Side-chain changes in a minibinder against a DUF4240 protein

The target was a DUF4240 domain-containing protein from Gammaproteobacteria, possibly one domain of a longer chain: MKDPWNPINEELREWAFDADALWPTQDFDLAVGELYLSEIILELASDDSCPKQRFFVRCAYLIVGDAVRTDYKTESKDDVEVFLEKAEKTGNTFLLKFVEHSKDLIQKPSKFDYDQWCDGGLANAQFKS

Its site spanned helices and loops, and faced a 63-residue minibinder that started as: MTREERIRMVAAEAIAYEREALQEMAGQPVTPGMRRVVMKRVYQSHPDLDKDEAEAVLAIVFQ

Here is the predicted structure of the unmutated complex.
Amino acid sequence: MKDPWNPINEELREWAFDADALWPTQDFDLAVGELYLSEIILELASDDSCPKQRFFVRCAYLIVGDAVRTDYKTESKDDVEVFLEKAEKTGNTFLLKFVEHSKDLIQKPSKFDYDQWCDGGLANAQFKS
Amino acid sequence: MTREERIRMVAAEAIAYEREALQEMAGQPVTPGMRRVVMKRVYQSHPDLDKDEAEAVLAIVFQ
């Protein structure tokens, strides 16, 4: 990966399917959790064969959590709502739950919890076995 | 605490938190990606900063 702080779609897809790949950098979830990467985030988060699927579901939660807790300084509310529409259209079970949680948070921002949204708690809970 | 004192405190905290990454980048141009990540880390610790305060913090971190 050429610049882990500014990854591109092809690099993310290659990394996601390389079972031996190391984490590219500290705070890689913050680097990936950007709406300009929304298409690849949703592609990989909705692929049940992807070894790193959980990470991309976590990135989706992080985008919404950071947006709501900062009163949309990180991403506009309209852009977040478009992201949720795209996630819902995937039909993937993890992303449908993410959309449900996100709509609740947007409607009731006081429900925000850092560990659940920004430290992977809600995403990880979906992958417990 | 004054606005300026808060900006300096937040910047010092961010520099300490990102120390290894900043040392690796010493003498290199700061990329837009690294600025975005540090900005998001700052907001995670201090979500009530306004945009001008956050930009002032980054100016200190990357000076």
């Amino acid at each position: 990966m050429k610049d882990p702080w500014n990854p591109i779609n092809e690099e993310l897809r290659e990394w996601a399917f390389d079972a031996d790949a190391l984490w590219p950098t500290q705070d890689f979830d913050l680097a990936v959790g950007e709406l300009y990467l929304s298409e690849i985030i949703l592609e990989l988060a909705s692929d049940d064969s992807c070894p790193k699927q959980r990470f991309f579901v976590r990135c989706a939660y992080l985008i919404v959590g950071d947006a709501v807790r900062t009163d949309y300084k990180t991403e506009s509310k309209d852009d977040v709502e478009v992201f949720l529409e795209k996630a819902e259209k995937t039909g993937n079970t993890f992303l449908l739950k993410f959309v449900e949680h996100s709509k609740d948070l947007i409607q009731k921002p006081s429900k925000f919890d850092y560990d659940q949204w920004c430290d992977g708690g809600l995403a990880n809970a979906q992958f417990k076995s | 605490m004054t606005r300026e004192e808060r900006i300096r405190m937040v910047a010092a905290e961010a520099i300490a938190y990102e120390r290894e990454a900043l040392q690796e980048m010493a003498g290199q141009p700061v990329t837009p990606g690294m600025r975005r990540v540090v900005m998001k880390r700052v907001y995670q610790s201090h979500p009530d900063l306004d945009k001008d305060e956050a930009e002032a913090v980054l100016a200190i971190v990357f000076q």

On the target, Trp5, Leu30, Ala31 and Tyr114 offered packing surfaces, Asp27 and Glu34 negative charge, and Arg69 and Lys73 positive charge. All structures and binding outcomes here were computed predictions, not measurements.

The first variant, Lys40→Ala, removed a lysine in the binder's second helix that packed against target Leu30, hydrogen-bonded to the backbones of Leu30 and Gly33, and formed a salt bridge with Glu34. What it produced was weaker predicted binding, so the start remained the running best. The binder could not be placed reliably, probably because a methyl group cannot replace those polar links.

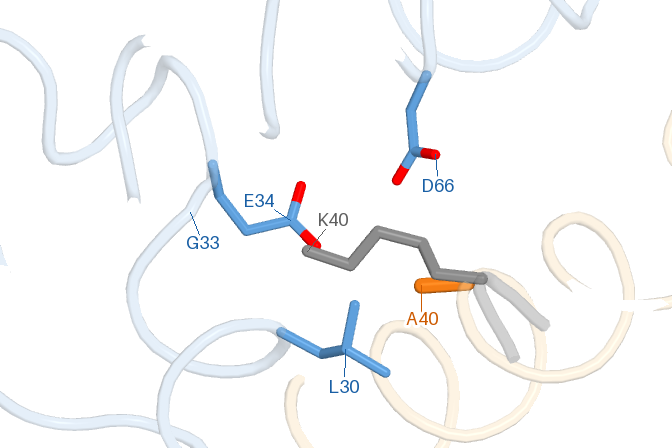
Lys40→Ala, with the old side chain gray, the new one orange, and target Leu30, Gly33 and Glu34 blue. Here and below, any dashes link polar atoms that lie close in one sampled model; some don't hold up in repeat predictions, and the text doesn't count them.

Gln44→Ala came one turn along, where the binder's glutamine packed against and hydrogen-bonded to target Tyr114 and made a backbone hydrogen bond with Arg69. Predicted affinity fell, and Gln44 stayed. The modelled complex was uncertain; alanine was presumably too short to reach Tyr114.

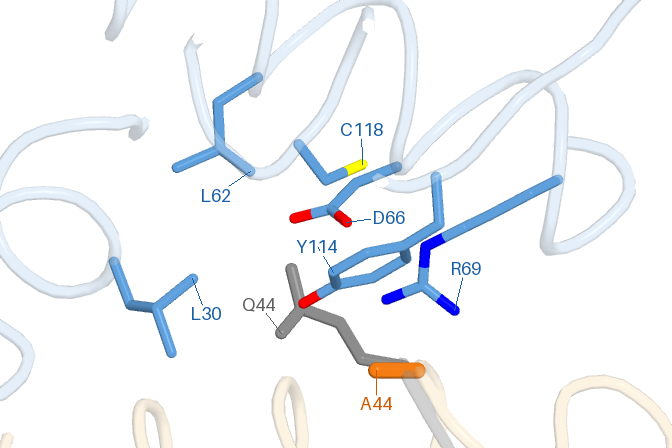
Gln44→Ala beside target Arg69 and Tyr114.

Gln44→Val put a branched, nonpolar side chain in place of the same partner of Tyr114. It made for a worse predicted binder and was dropped. No dependable pose emerged, suggesting that a little hydrophobic bulk could not substitute for reach and hydrogen bonding.

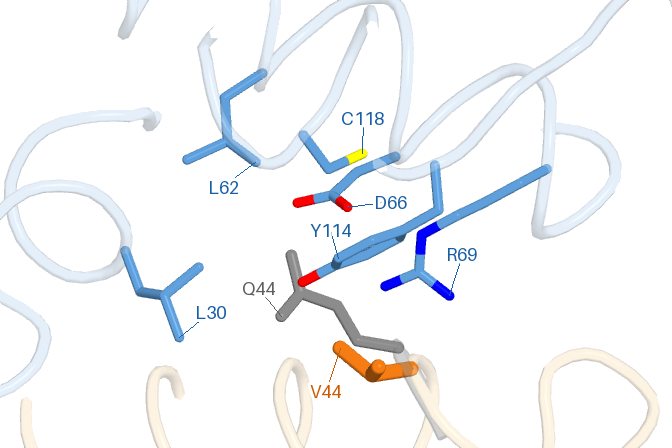
Gln44→Val beside target Leu30, Arg69 and Tyr114.

Tyr17→Asn changed a residue in the binder's first helix that only grazed target Gln26 and Asp27. Afterwards the binder was predicted to hold on about as tightly as the running best, which stood. Asparagine just brushed Gln26, and there had apparently been little to lose.

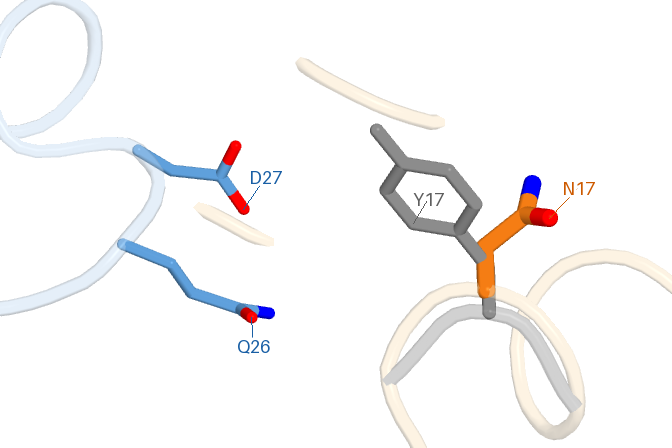
Tyr17→Asn beside target Gln26 and Asp27.

Glu18→Asp shortened the binder's neighbouring acid, which hydrogen-bonded to target Gln26 but lay near the likewise negative Asp27. This left predicted binding about level and was not kept. Aspartate lost the hydrogen bond and stayed near Asp27, so that bond probably contributed little.

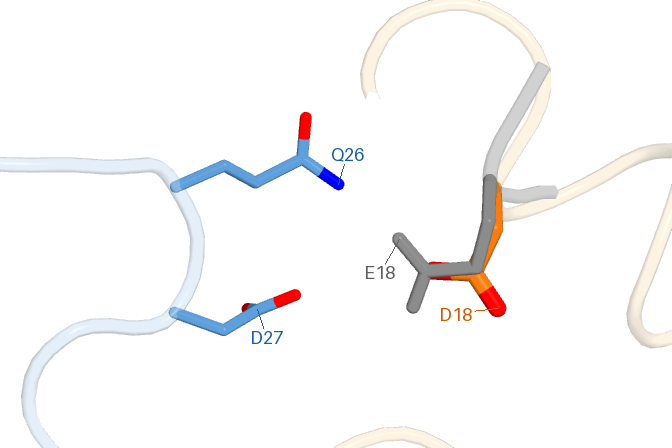
Glu18→Asp beside target Gln26 and Asp27.

Glu18→His replaced that acid, the partner of Gln26, with a small polar ring. The result was essentially unaltered predicted binding, and Glu18 stayed. Histidine skimmed target Asp27, while binder Tyr17 gained packing and a hydrogen bond there. The contacts did not explain why these gains and the removal of a repulsion brought no benefit.

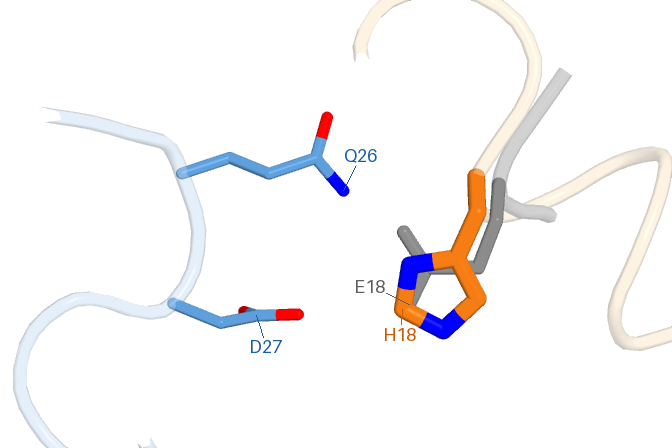
Glu18→His beside target Gln26 and Asp27.

Lys40→Tyr put an aromatic ring where the binder's lysine had engaged target Leu30, Gly33 and Glu34. Computed affinity fell, and the change was discarded. The binder's position became uncertain, probably because a rigid, neutral ring could not mimic a flexible chain with a charged tip.

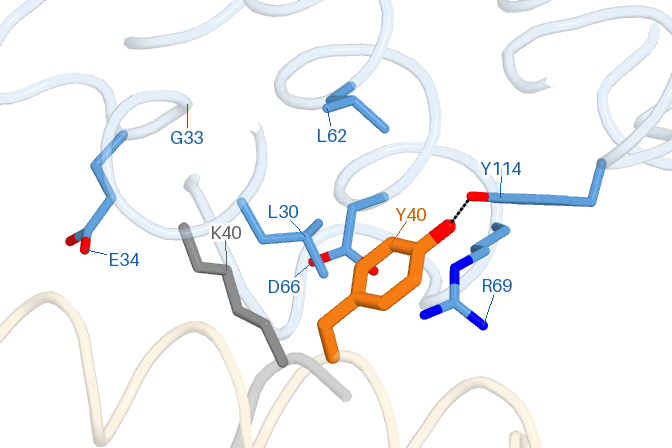
Lys40→Tyr beside target Leu30, Gly33, Glu34 and Asp66.

Lys40→Glu reversed the charge on the binder's side of the salt bridge with target Glu34. It made for a far worse predicted binder, and lysine stayed. There was no trustworthy pose to inspect, but turning attraction into repulsion would account for the large loss.

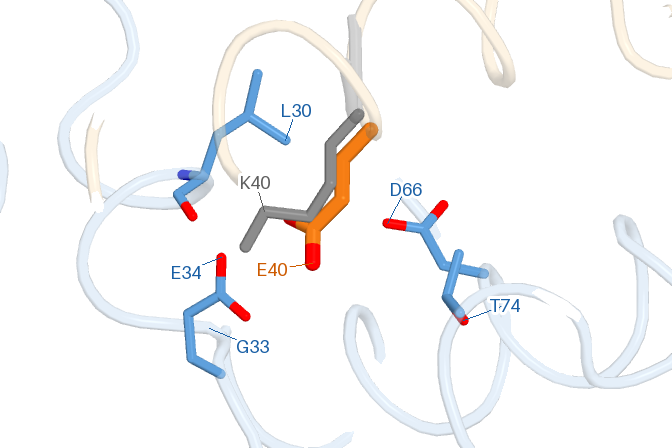
Lys40→Glu beside target Glu34, Asp66 and Thr74.

Lys40→Gly removed altogether the binder side chain that had reached target Leu30, Gly33 and Glu34. The variant was predicted to hold on more loosely than the running best and was set aside. Its placement was unresolved; besides giving up the lysine's contacts, glycine may have loosened the helix.

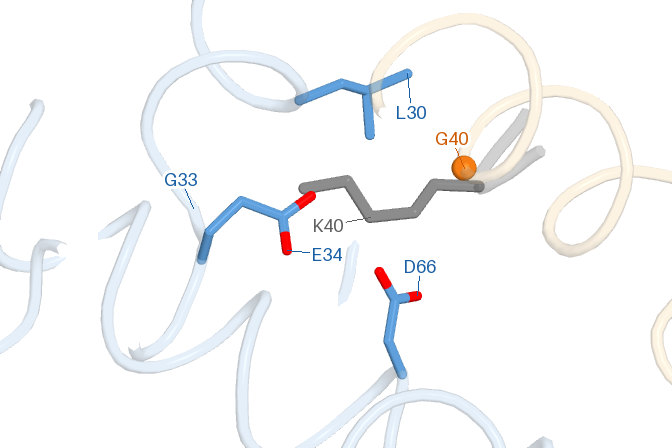
Lys40→Gly beside target Leu30, Gly33 and Glu34.

Tyr17→Leu swapped the binder's ring at the fringe of target Gln26 and Asp27 for an aliphatic side chain. Predicted binding was left much the same, and tyrosine was retained. Leu17 made a backbone hydrogen bond with Gln26, apparently of little net value.

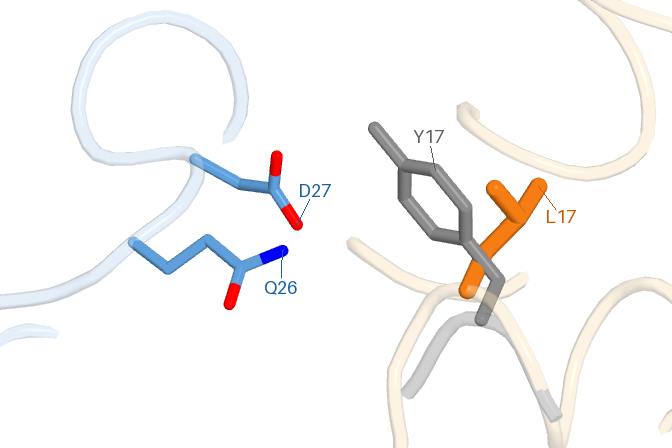
Tyr17→Leu beside target Gln26 and Asp27.

Glu18→Phe placed a nonpolar ring where the binder's acid had bonded to target Gln26 and faced Asp27. What it produced was far tighter predicted binding, and it became the running best. Phe18 packed against Gln26, and binder Tyr17 now lay against and hydrogen-bonded to Asp27. Histidine had also removed the charge and recruited Tyr17, so the phenyl ring's own packing was the likelier source of the gain.

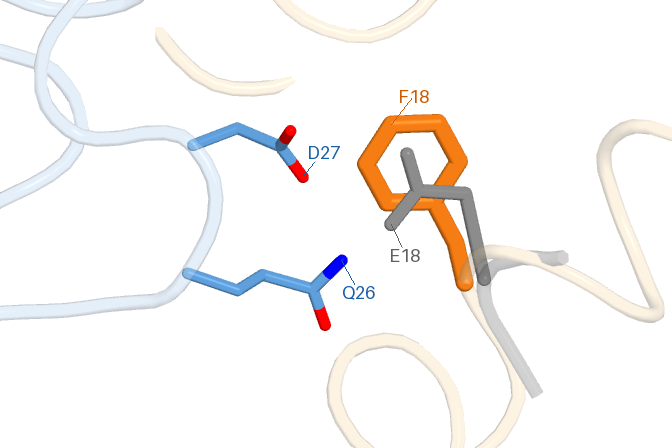
Glu18→Phe beside target Gln26 and Asp27.

Phe18→Leu exchanged that ring against target Gln26 for a smaller hydrophobic group. Predicted affinity fell sharply, so Phe18 was carried forward. Leucine found no lasting contact, and binder Gln44 lost its hydrogen bond to target Tyr114, although binder Glu24 picked up contacts with target Thr25 and Gln26. Hydrophobicity alone seemed insufficient without the ring's reach and flat face.

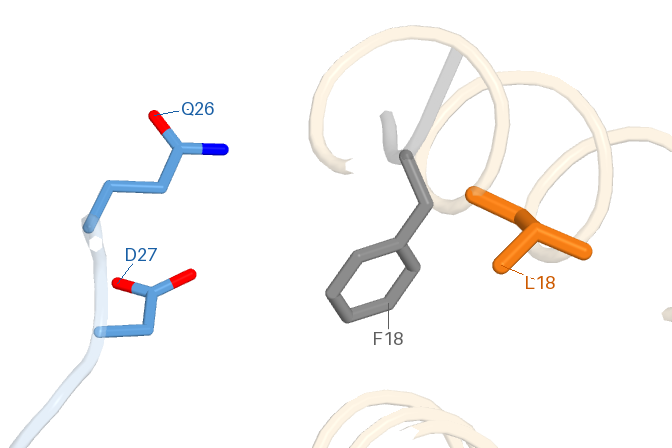
Phe18→Leu beside target Gln26 and Asp27.

Val37→Met lengthened a residue in the binder's second helix that nestled among target Trp5, Leu30 and Ala31. This made for a far worse predicted binder and was not kept. Methionine touched the same residues, and binder Arg36, Lys40 and Leu49 gained contacts with target Tyr36, Glu34 and Lys73, respectively. However, binder Tyr17 and Phe18 lost their packing, suggesting that the extra bulk shifted the first helix away from the target.

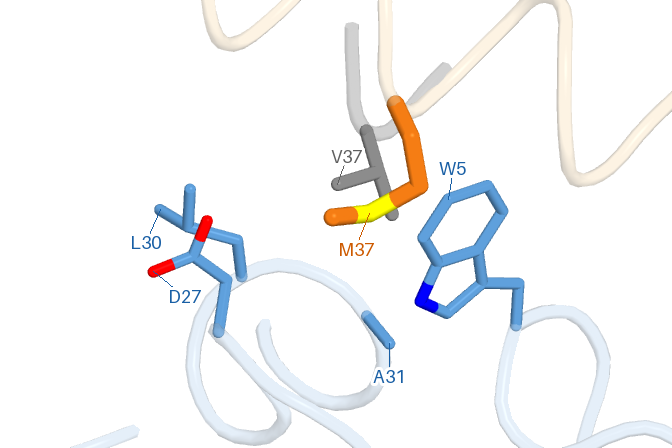
Val37→Met beside target Trp5, Leu30 and Ala31.

Val37→Ala trimmed the same binder side chain among Trp5, Leu30 and Ala31. The variant was predicted to hold on far more loosely than the running best, and valine stayed. No clear binding arrangement emerged, perhaps because alanine left the hydrophobic patch underfilled.

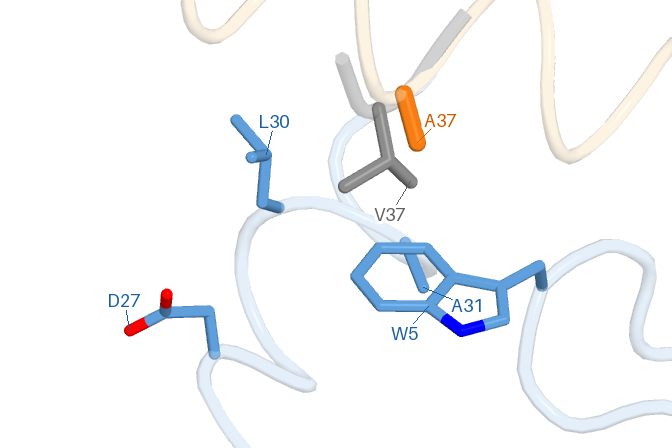
Val37→Ala beside target Trp5, Leu30 and Ala31.

Gln44→Arg gave the binder a longer, positive side chain where glutamine had met target Tyr114 and Arg69. It improved predicted binding and joined Phe18 in the running best. Arginine preserved the packing and hydrogen bond with Tyr114 and the backbone bond with Arg69, and also lay against target Leu30. That added packing plausibly outweighed the nearby positive charge of target Arg58.

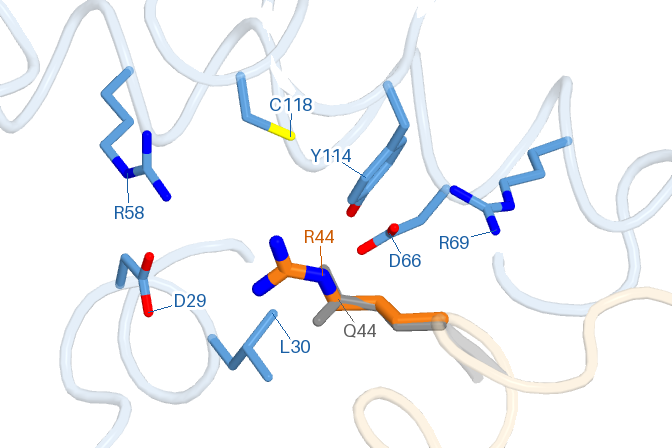
Gln44→Arg beside target Leu30, Arg58, Arg69 and Tyr114.

Asp50→Ser changed a binder loop residue in glancing contact with target Lys73. Predicted affinity rose, and this variant became the running best. Serine touched Lys73 just as lightly, so the contacts did not explain the gain.

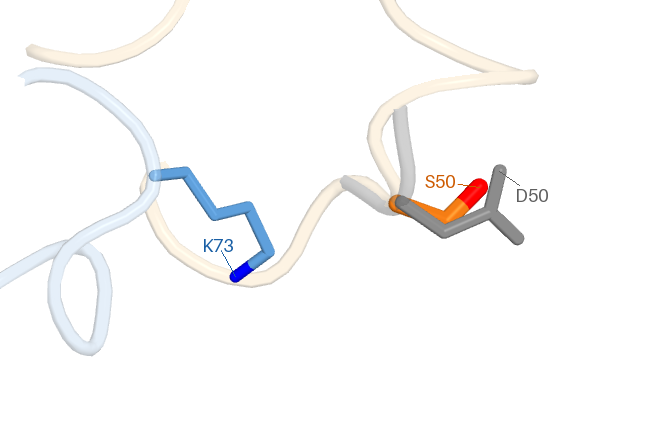
Asp50→Ser beside target Lys73.

The best design overall carried Glu18→Phe/Gln44→Arg/Asp50→Ser and was predicted to bind far better than the start, with a confidently modelled interface: MTREERIRMVAAEAIAYFREALQEMAGQPVTPGMRRVVMKRVYRSHPDLSKDEAEAVLAIVFQ

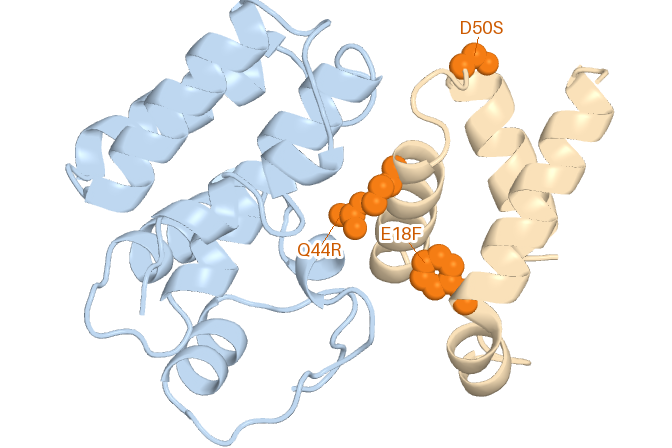
The final complex, with the target pale blue, the binder pale orange, and side chains that differ from the start as orange spheres.

The predictions favored an interface carried mainly by the binder's second helix. Position 37 needed a compact hydrophobic side chain against target Trp5, Leu30 and Ala31, with valine far ahead of both a smaller and a longer one. Position 40 suited lysine, which reached both the target backbone and Glu34. Position 44 suited a long hydrogen-bonding side chain against target Tyr114, preferably arginine. Around these, binder Ala21 and Met34 packed against target Trp5, Arg36 paired with target Glu34, and Tyr43, Pro47 and Lys51 met the target stretch from Arg69 to Lys73, though none of those positions was varied.

In the binder's first helix, the predictions favored phenylalanine at 18 against target Gln26, while position 17 was tolerant when tested alongside Glu18. In the loop, they preferred serine to aspartate at 50. The choices to avoid were resizing Val37, replacing Lys40 (above all with an acid), short side chains at 44, and trading Phe18 for leucine or for an acid facing target Asp27.